Designing a nanobody against ribosome-binding factor A

The target is ribosome-binding factor A, a bacterial protein that helps the small ribosomal subunit mature. Its site is mostly helical, with hydrophobic side chains set among charged ones.

Target sequence: MPERNAERTNRVAELIREFAAKFLARVDNHTSLITVTSASASPDLKRATIFITVMPEEKEEAVLKFVRRQRSELRGVLKKSMGIKTTPFVDFAIDKGEKNRQKIDELLRNG

Starting nanobody: QVQLQESGGGLVQPGGSLRLSCAASGTLANIFAIGWYRQAPGKERELVASITSGRTTLYAESVEGRFTISRDNVKNTLYLQMNSLKPEDTAMYYCRDTLEDSWGQGTQVTVSS

Predicted structure:
């Protein structure tokens, strides 16, 4: 059923988000605030994207490079821990929607 | 190190129900991801159901709609409610802390006429 496949894909994506957040909390060097906001997975579960925000914003490029170097280790954790037949290859991207929302919230607090 | 102990297995007829329990020696609330695996004779262990501290669940397709995983952090116990049991559900069932890779000793479920 297409609806059941979409629901399962969404559940797998949420698992990936939770595991990525736990994983990054372990490896974070605390020079910036990294928040895993969401994840998406392809319908065939071969690929997934993990969305993050970075504070302060000027650290974004460095953090994105750092987390991208961790992709293989994270995939190993997912493969070991999730029990699914196909473990997605993961990548990271900046959550531009959440980044904009956080900027608006910051301006309102300062205003 | 958390120790896990399963219970609640047994012999049941097809269509019947069982509830498995997994007691954690430590604090279940501190376990990030925990689940039930099963192993039938001659087969590899497979995921049956998992649940995270964020309460996200995942089920094997073969059990979706029939089994329900839950965690009770007050009682320090993970449950698997197994309904509409079939002979192909016959297996040793294991509780596992999936991130720390800790396993219980298992409880046997046998579904037979």
């Amino acid at each position: 059923m297409p609806e059941r496949n979409a629901e399962r894909t969404n559940r797998v994506a949420e698992l990936i988000r939770e595991f990525a957040a736990k994983f990054l909390a372990r490896v974070d060097n605390h020079t910036s605030l990294i928040t895993v906001t969401s994840a998406s997975a392809s319908p065939d579960l071969k690929r997934a994207t993990i969305f993050i925000t970075v504070m302060p914003e000027e650290k974004e490029e460095a953090v994105l490079k750092f987390v991208r170097r961790q992709r293989s280790e994270l995939r190993g954790v997912l493969k070991k821990s999730m029990g699914i037949k196909t473990t997605p290859f993961v990548d990271f991207a900046i959550d531009k929607g959440e980044k904009n929302r956080q900027k608006i919230d910051e301006l309102l607090r300062n205003g | 190190q958390v120790q896990l102990q399963e219970s609640g297995g047994g012999l049941v007829q097809p269509g019947g129900s069982l509830r498995l329990s997994c007691a954690a020696s430590g604090t279940l609330a501190n376990i990030f991801a925990i689940g039930w695996y099963r192993q039938a004779p001659g087969k590899e262990r497979e995921l049956v159901a998992s649940i995270t501290s964020g309460r996200t669940t995942l089920y094997a397709e073969s059990v979706e709609g029939r089994f329900t995983i839950s965690r009770d952090n007050v009682k320090n116990t993970l449950y698997l409610q197994m309904n509409s049991l079939k002979p192909e559900d016959t297996a040793m069932y294991y509780c596992r802390d999936t991130l720390e890779d800790s396993w219980g000793q298992g409880t046997q479920v046998t579904v037979s006429s």

Numbering runs sequentially along each chain, without an antibody scheme. All structures and effects on binding here are computed, not measured.

One helical stretch of the target presents hydrophobic V12, L15 and F19 among R8, R11, E14, E18 and K22. Another carries V77, K80 and S81 and leads into a loop at G83. The nanobody meets them with its three binding loops: CDR1 lies over F19, CDR2 runs from R8 to E18, and CDR3 reaches K22, K80 and S81. Every substitution below is in the nanobody.

What happens with A33F+G54S+D101S, one substitution in each binding loop? The combination is predicted to be very harmful. Originally, binder A33 rests on target F19, binder G54 grazes target E18, and binder D101 has no lasting partner. The candidate cannot be placed reliably on the target, and no single change can be blamed.

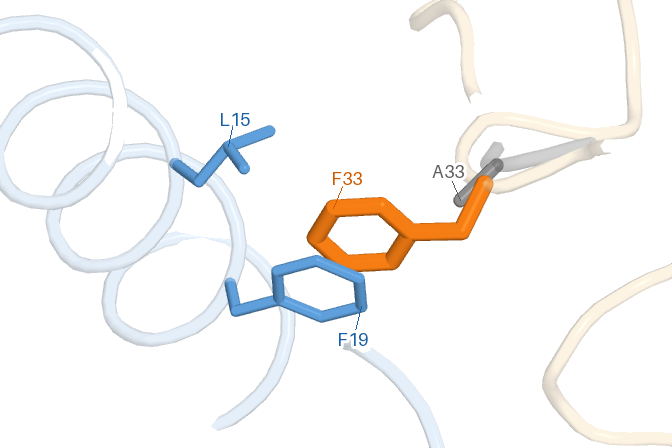
A33F near target L15 and F19, laid onto the earlier pose, with the old side chain gray, the new one orange and target residues blue. Each close-up shows one of several predicted models, with close polar atoms joined by dashes; the text follows the consensus of the predictions, so the two can differ.

How does G54R in CDR2 fare alone? It too is predicted to be very harmful. Arginine near target E18 might suggest a salt bridge, yet no dependable binding arrangement emerges. The loop may need glycine's small size or backbone freedom.

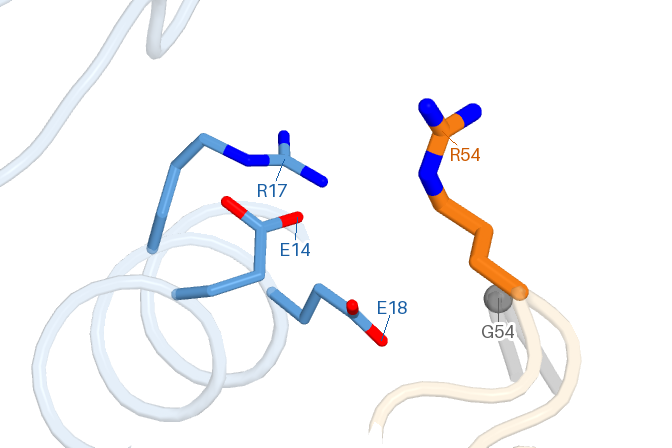
G54R with target E14, R17 and E18.

What about N30S in CDR1? This is predicted to be harmless, leaving things about level. Neither side chain keeps contact with the target, which probably explains the indifference. The starting nanobody remains the best design so far.

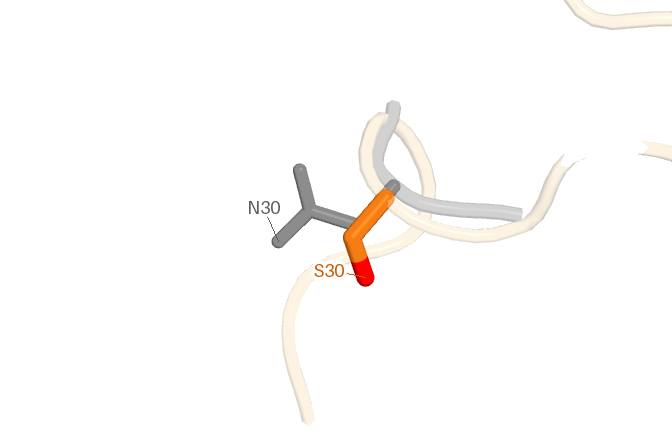
N30S, with no target residue close enough to draw.

What does T98H do in CDR3? The prediction is that it is severely harmful. Binder T98 lies against target S81 and hydrogen bonds to its backbone, whereas histidine leaves the complex uncertain. There may be too little room for a ring.

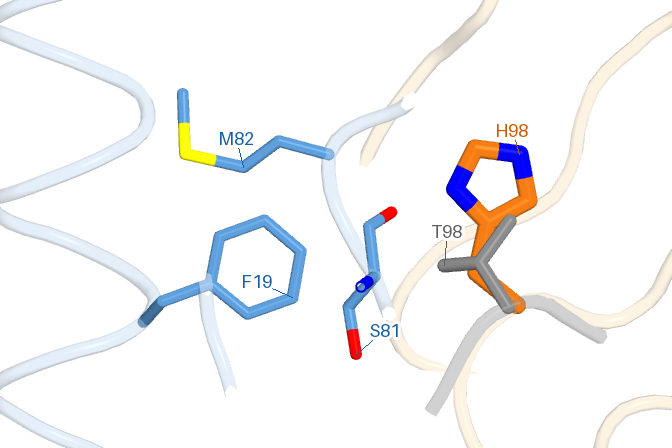
T98H beside target F19, S81 and M82.

Suppose CDR1 takes F32I instead? That is predicted to be very harmful. Binder F32 spreads across target E18, F19 and K22, and with isoleucine no clear fit is found. A shorter, branched side chain probably cannot cover the same surface, although it is also hydrophobic.

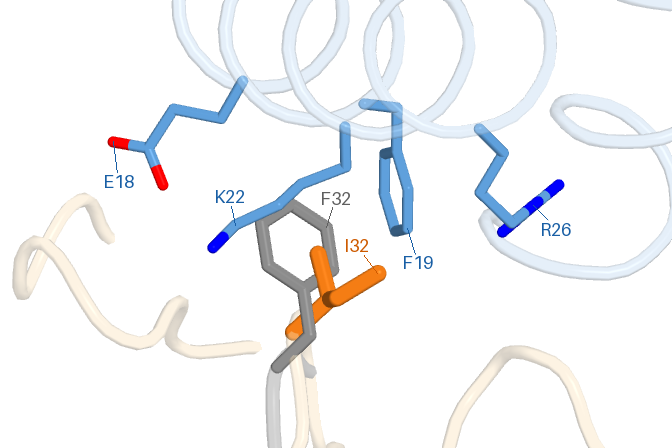
F32I with target E18, F19, K22 and R26.

How does A33I+T98G+L99M, spanning CDR1 and CDR3, compare? It is predicted to be helpful and becomes the best design so far, so all three substitutions carry forward. Binder I33 keeps the contact with target F19 using a larger hydrophobic group. Binder G98 gives up threonine's packing but hydrogen bonds to target S81 through its own backbone. Binder M99 meets target V77, where leucine met K22.

Elsewhere, binder Y37 gains contact with target G83, and binder L58 with target V12. This suggests a snugger overall fit, though the credit cannot be divided among the three changes.

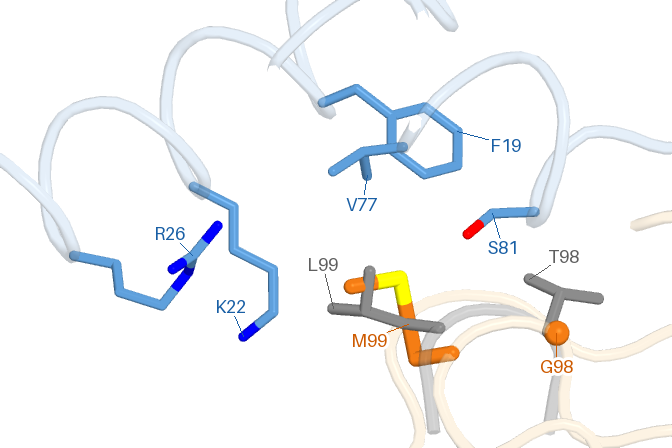
L99M and T98G with target F19, K22, R26, V77 and S81.

On this new background, what comes of T56N in CDR2? It is predicted to be harmful. Asparagine retains threonine's hydrogen bond to target E18 and its contact with L15, but lets go of E14. The backbone of binder G54 gains a hydrogen bond to target E18, while binder L58 loses contact with target R8 and binder G98 loses its bond to target S81. Keeping the local hydrogen bond is apparently not enough.

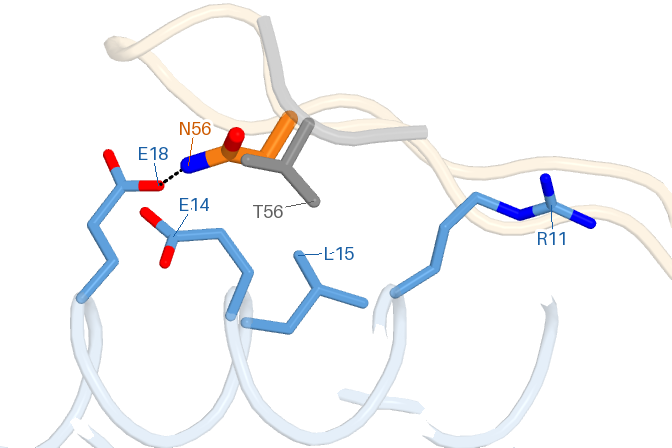
T56N among target R11, E14, L15 and E18.

What if CDR2 receives G54Y+L58F+Y59T? Together these are predicted to be highly harmful. Beforehand, binder G54 skims target E18, binder L58 nestles among target R8, V12 and L15, and the backbone of binder Y59 bonds to that same R8. Afterward there is no trustworthy placement. The new rings might crowd the helix, but their effects are not separated.

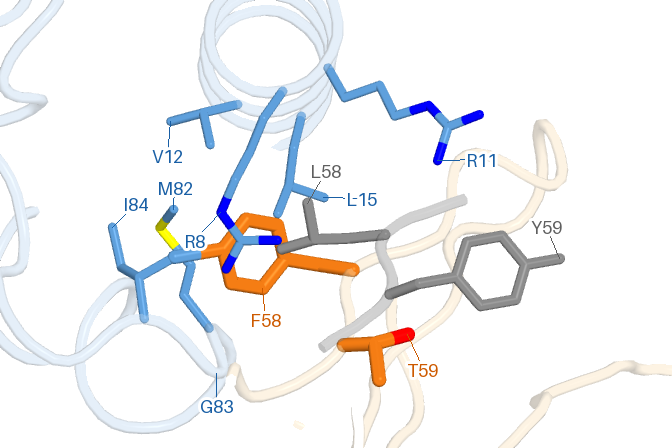
L58F and Y59T with target residues including R8, R11, V12 and L15.

And F32N+T56R+T57W, across CDR1 and CDR2? This candidate is predicted to be very harmful. It removes the binder's ring over target F19 and its threonine bonded to target E18, and adds bulk where binder T57 only brushes target R11. Any of these could explain why the complex becomes unresolved.

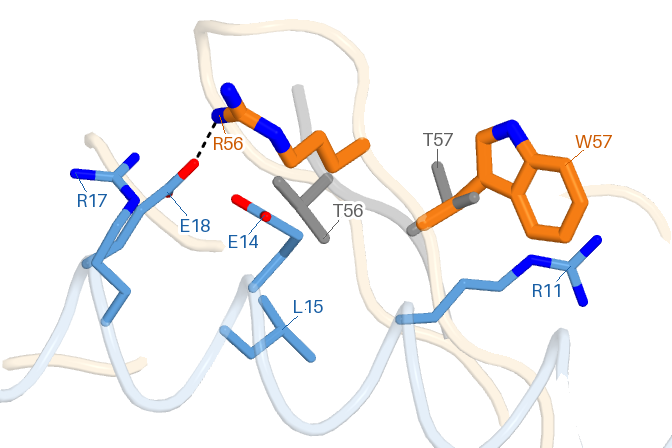
T56R and T57W near target R11, E14, L15, R17 and E18.

What follows from T52S in CDR2? The substitution is predicted to be helpful, and it joins the best design so far. Threonine both presses on target E18 and hydrogen bonds to it, while serine keeps just the bond. Dropping the methyl group may let the hydroxyl sit more comfortably, although the contacts alone do not explain the gain.

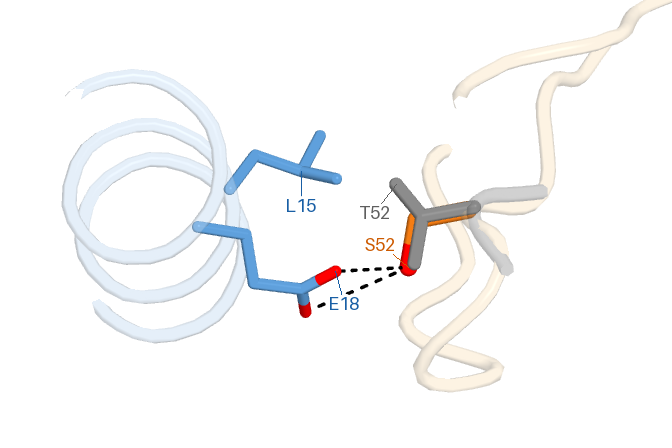
T52S beside target L15 and E18.

How do three tryptophans, I33W+T56W+T57W, fare in CDR1 and CDR2? They are predicted to be severely harmful. Binder I33 sits on target F19, and binder T56 now touches target R11, E14 and L15 while bonding to E18. Binder T57 hardly reaches the target. With the large rings no convincing complex forms, plausibly from crowding or loss of the hydroxyl at 56.

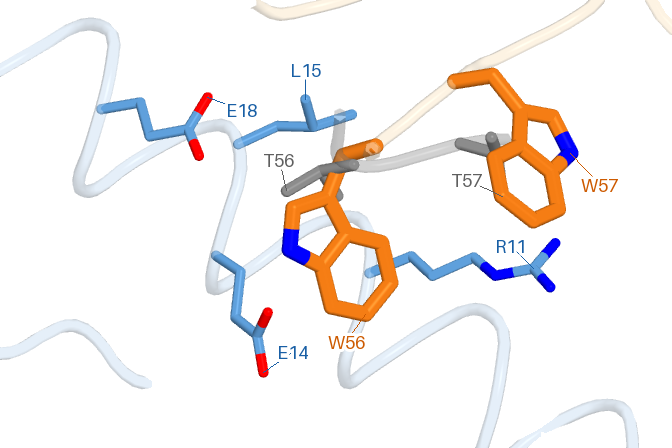
T56W and T57W with target R11, E14, L15 and E18.

What about a smaller CDR2 side chain, with T56A? This is predicted to be very harmful as well. Alanine still touches target E14 and L15, but loses the R11 contact and cannot hydrogen bond to E18 through its side chain. Since asparagine keeps that bond and costs less, threonine seems to contribute both its hydroxyl and its compact shape.

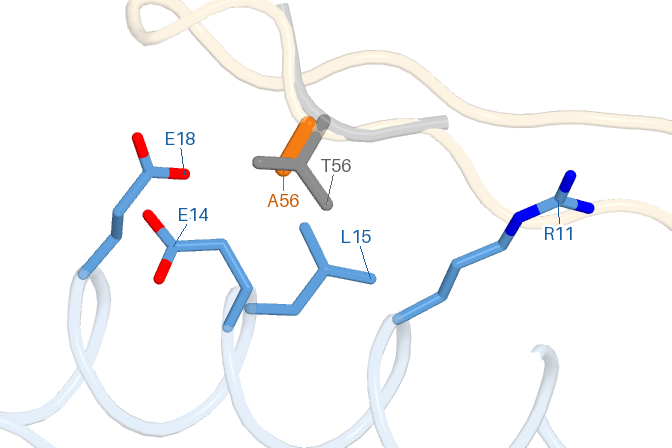
T56A among target R11, E14, L15 and E18.

Where does F32I+S53Y+L58F, in CDR1 and CDR2, lead? The set is predicted to be highly harmful. It alters the binder's packing on target F19 and L15 and enlarges binder S53, which scarcely meets target E18. No reliable arrangement remains. F32I is damaging alone on the earlier background, so this says little about its companions.

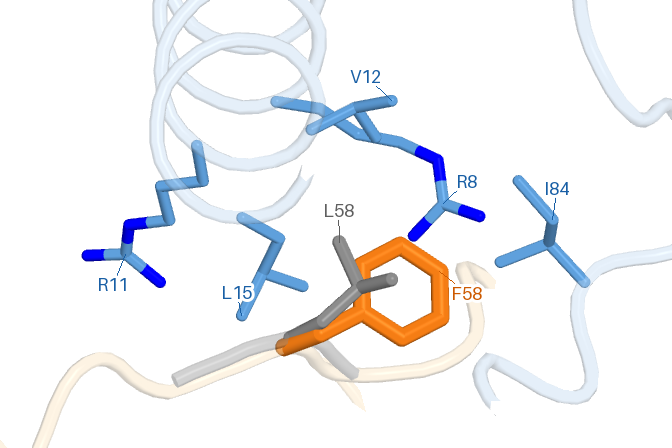
L58F laid onto the earlier pose, with target R8, R11, V12, L15 and I84.

What does F32Y do in CDR1? It is predicted to be very harmful. Tyrosine adds only a hydroxyl to the ring covering target E18, F19 and K22, yet the nanobody's placement becomes uncertain. That hydroxyl may lack room or a bonding partner. Taken with F32I, this suggests a specific preference for phenylalanine.

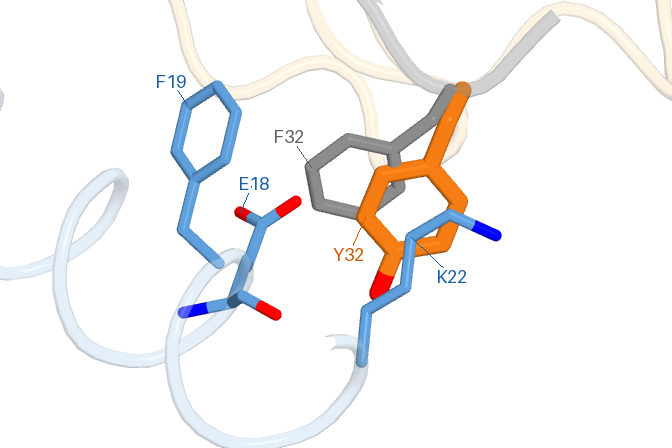
F32Y laid onto the earlier pose, with target E18, F19 and K22.

How about I33V+T56S+L58Y in CDR1 and CDR2? These are predicted to be strongly harmful together. The first two trim binder side chains resting on target F19 and L15, and the third puts a large, polar-tipped ring near target V12. Without a dependable structure, lost packing cannot be distinguished from crowding.

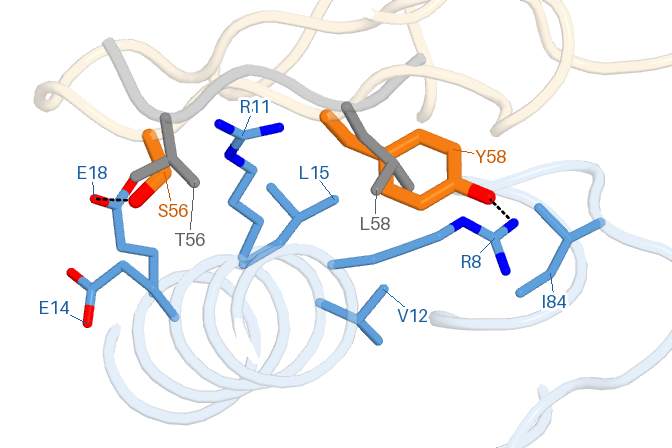
L58Y and T56S with target residues including R8, V12, L15 and E18.

What is the effect of G54T in CDR2? It is predicted to be harmful. Threonine packs against target E18 and hydrogen bonds to it, where glycine only grazes it, so the contacts do not explain the loss. As with arginine, a side chain here may strain the loop.

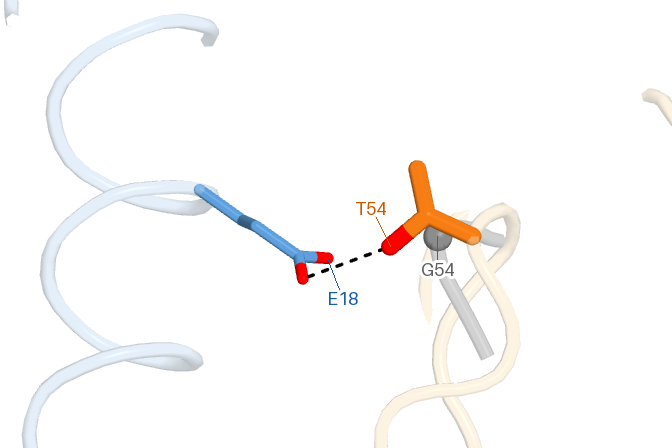
G54T beside target E18.

And G98V in CDR3? Valine is predicted to be very harmful. Glycine's backbone bonds to target S81, and the candidate has no settled position on the target. Threonine is accommodated here in the starting design, so the revised interface may leave less room for a branched side chain.

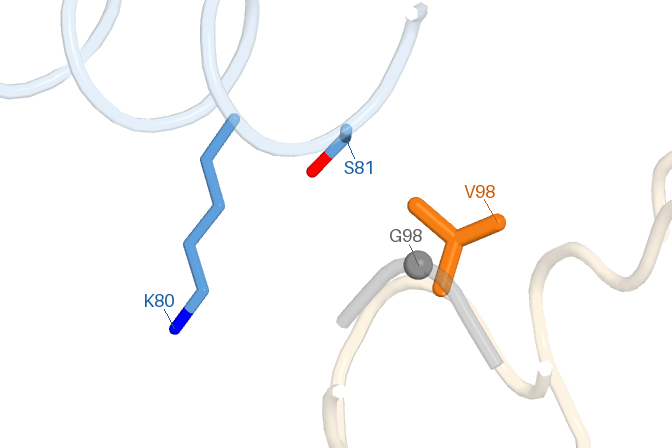
G98V near target K80 and S81.

The best design overall is therefore A33I+T52S+T98G+L99M. It is predicted to bind far better than the start, and its interface is modelled with confidence.

Final nanobody: QVQLQESGGGLVQPGGSLRLSCAASGTLANIFIIGWYRQAPGKERELVASISSGRTTLYAESVEGRFTISRDNVKNTLYLQMNSLKPEDTAMYYCRDGMEDSWGQGTQVTVSS

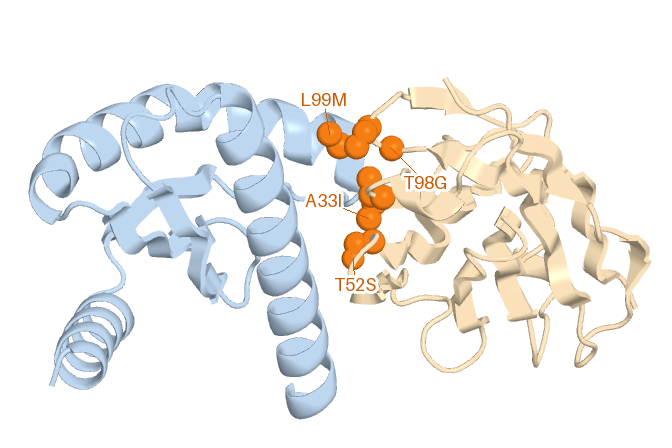
The final complex, with the target pale blue, the binder pale orange and side chains that differ from the start as orange spheres.

What, then, does this target want? The predictions favor hydrophobic cover for target F19, supplied by binder F32, I33 and M99, with the methionine lying on target F19 and K22 in the final model. They favor small hydroxyl side chains, binder S52 and T56, bonded to target E18, along with glycine at binder 54 and, in the revised CDR3, at 98.

The favored design also keeps binder L58 against target R8, V12 and L15, and the backbone of binder Y59 bonded to R8. Support comes from positions never varied: binder E64 forms a salt bridge with target R11, binder R96 bonds to the backbone of target K80, and framework Y37 and L47 rest on target G83.

The predictions argue against replacing binder F32 or T56, adding side chains at the two glycines, or loading CDR2 with large rings. They favor a close, compact fit, and an added contact does not by itself make a better design.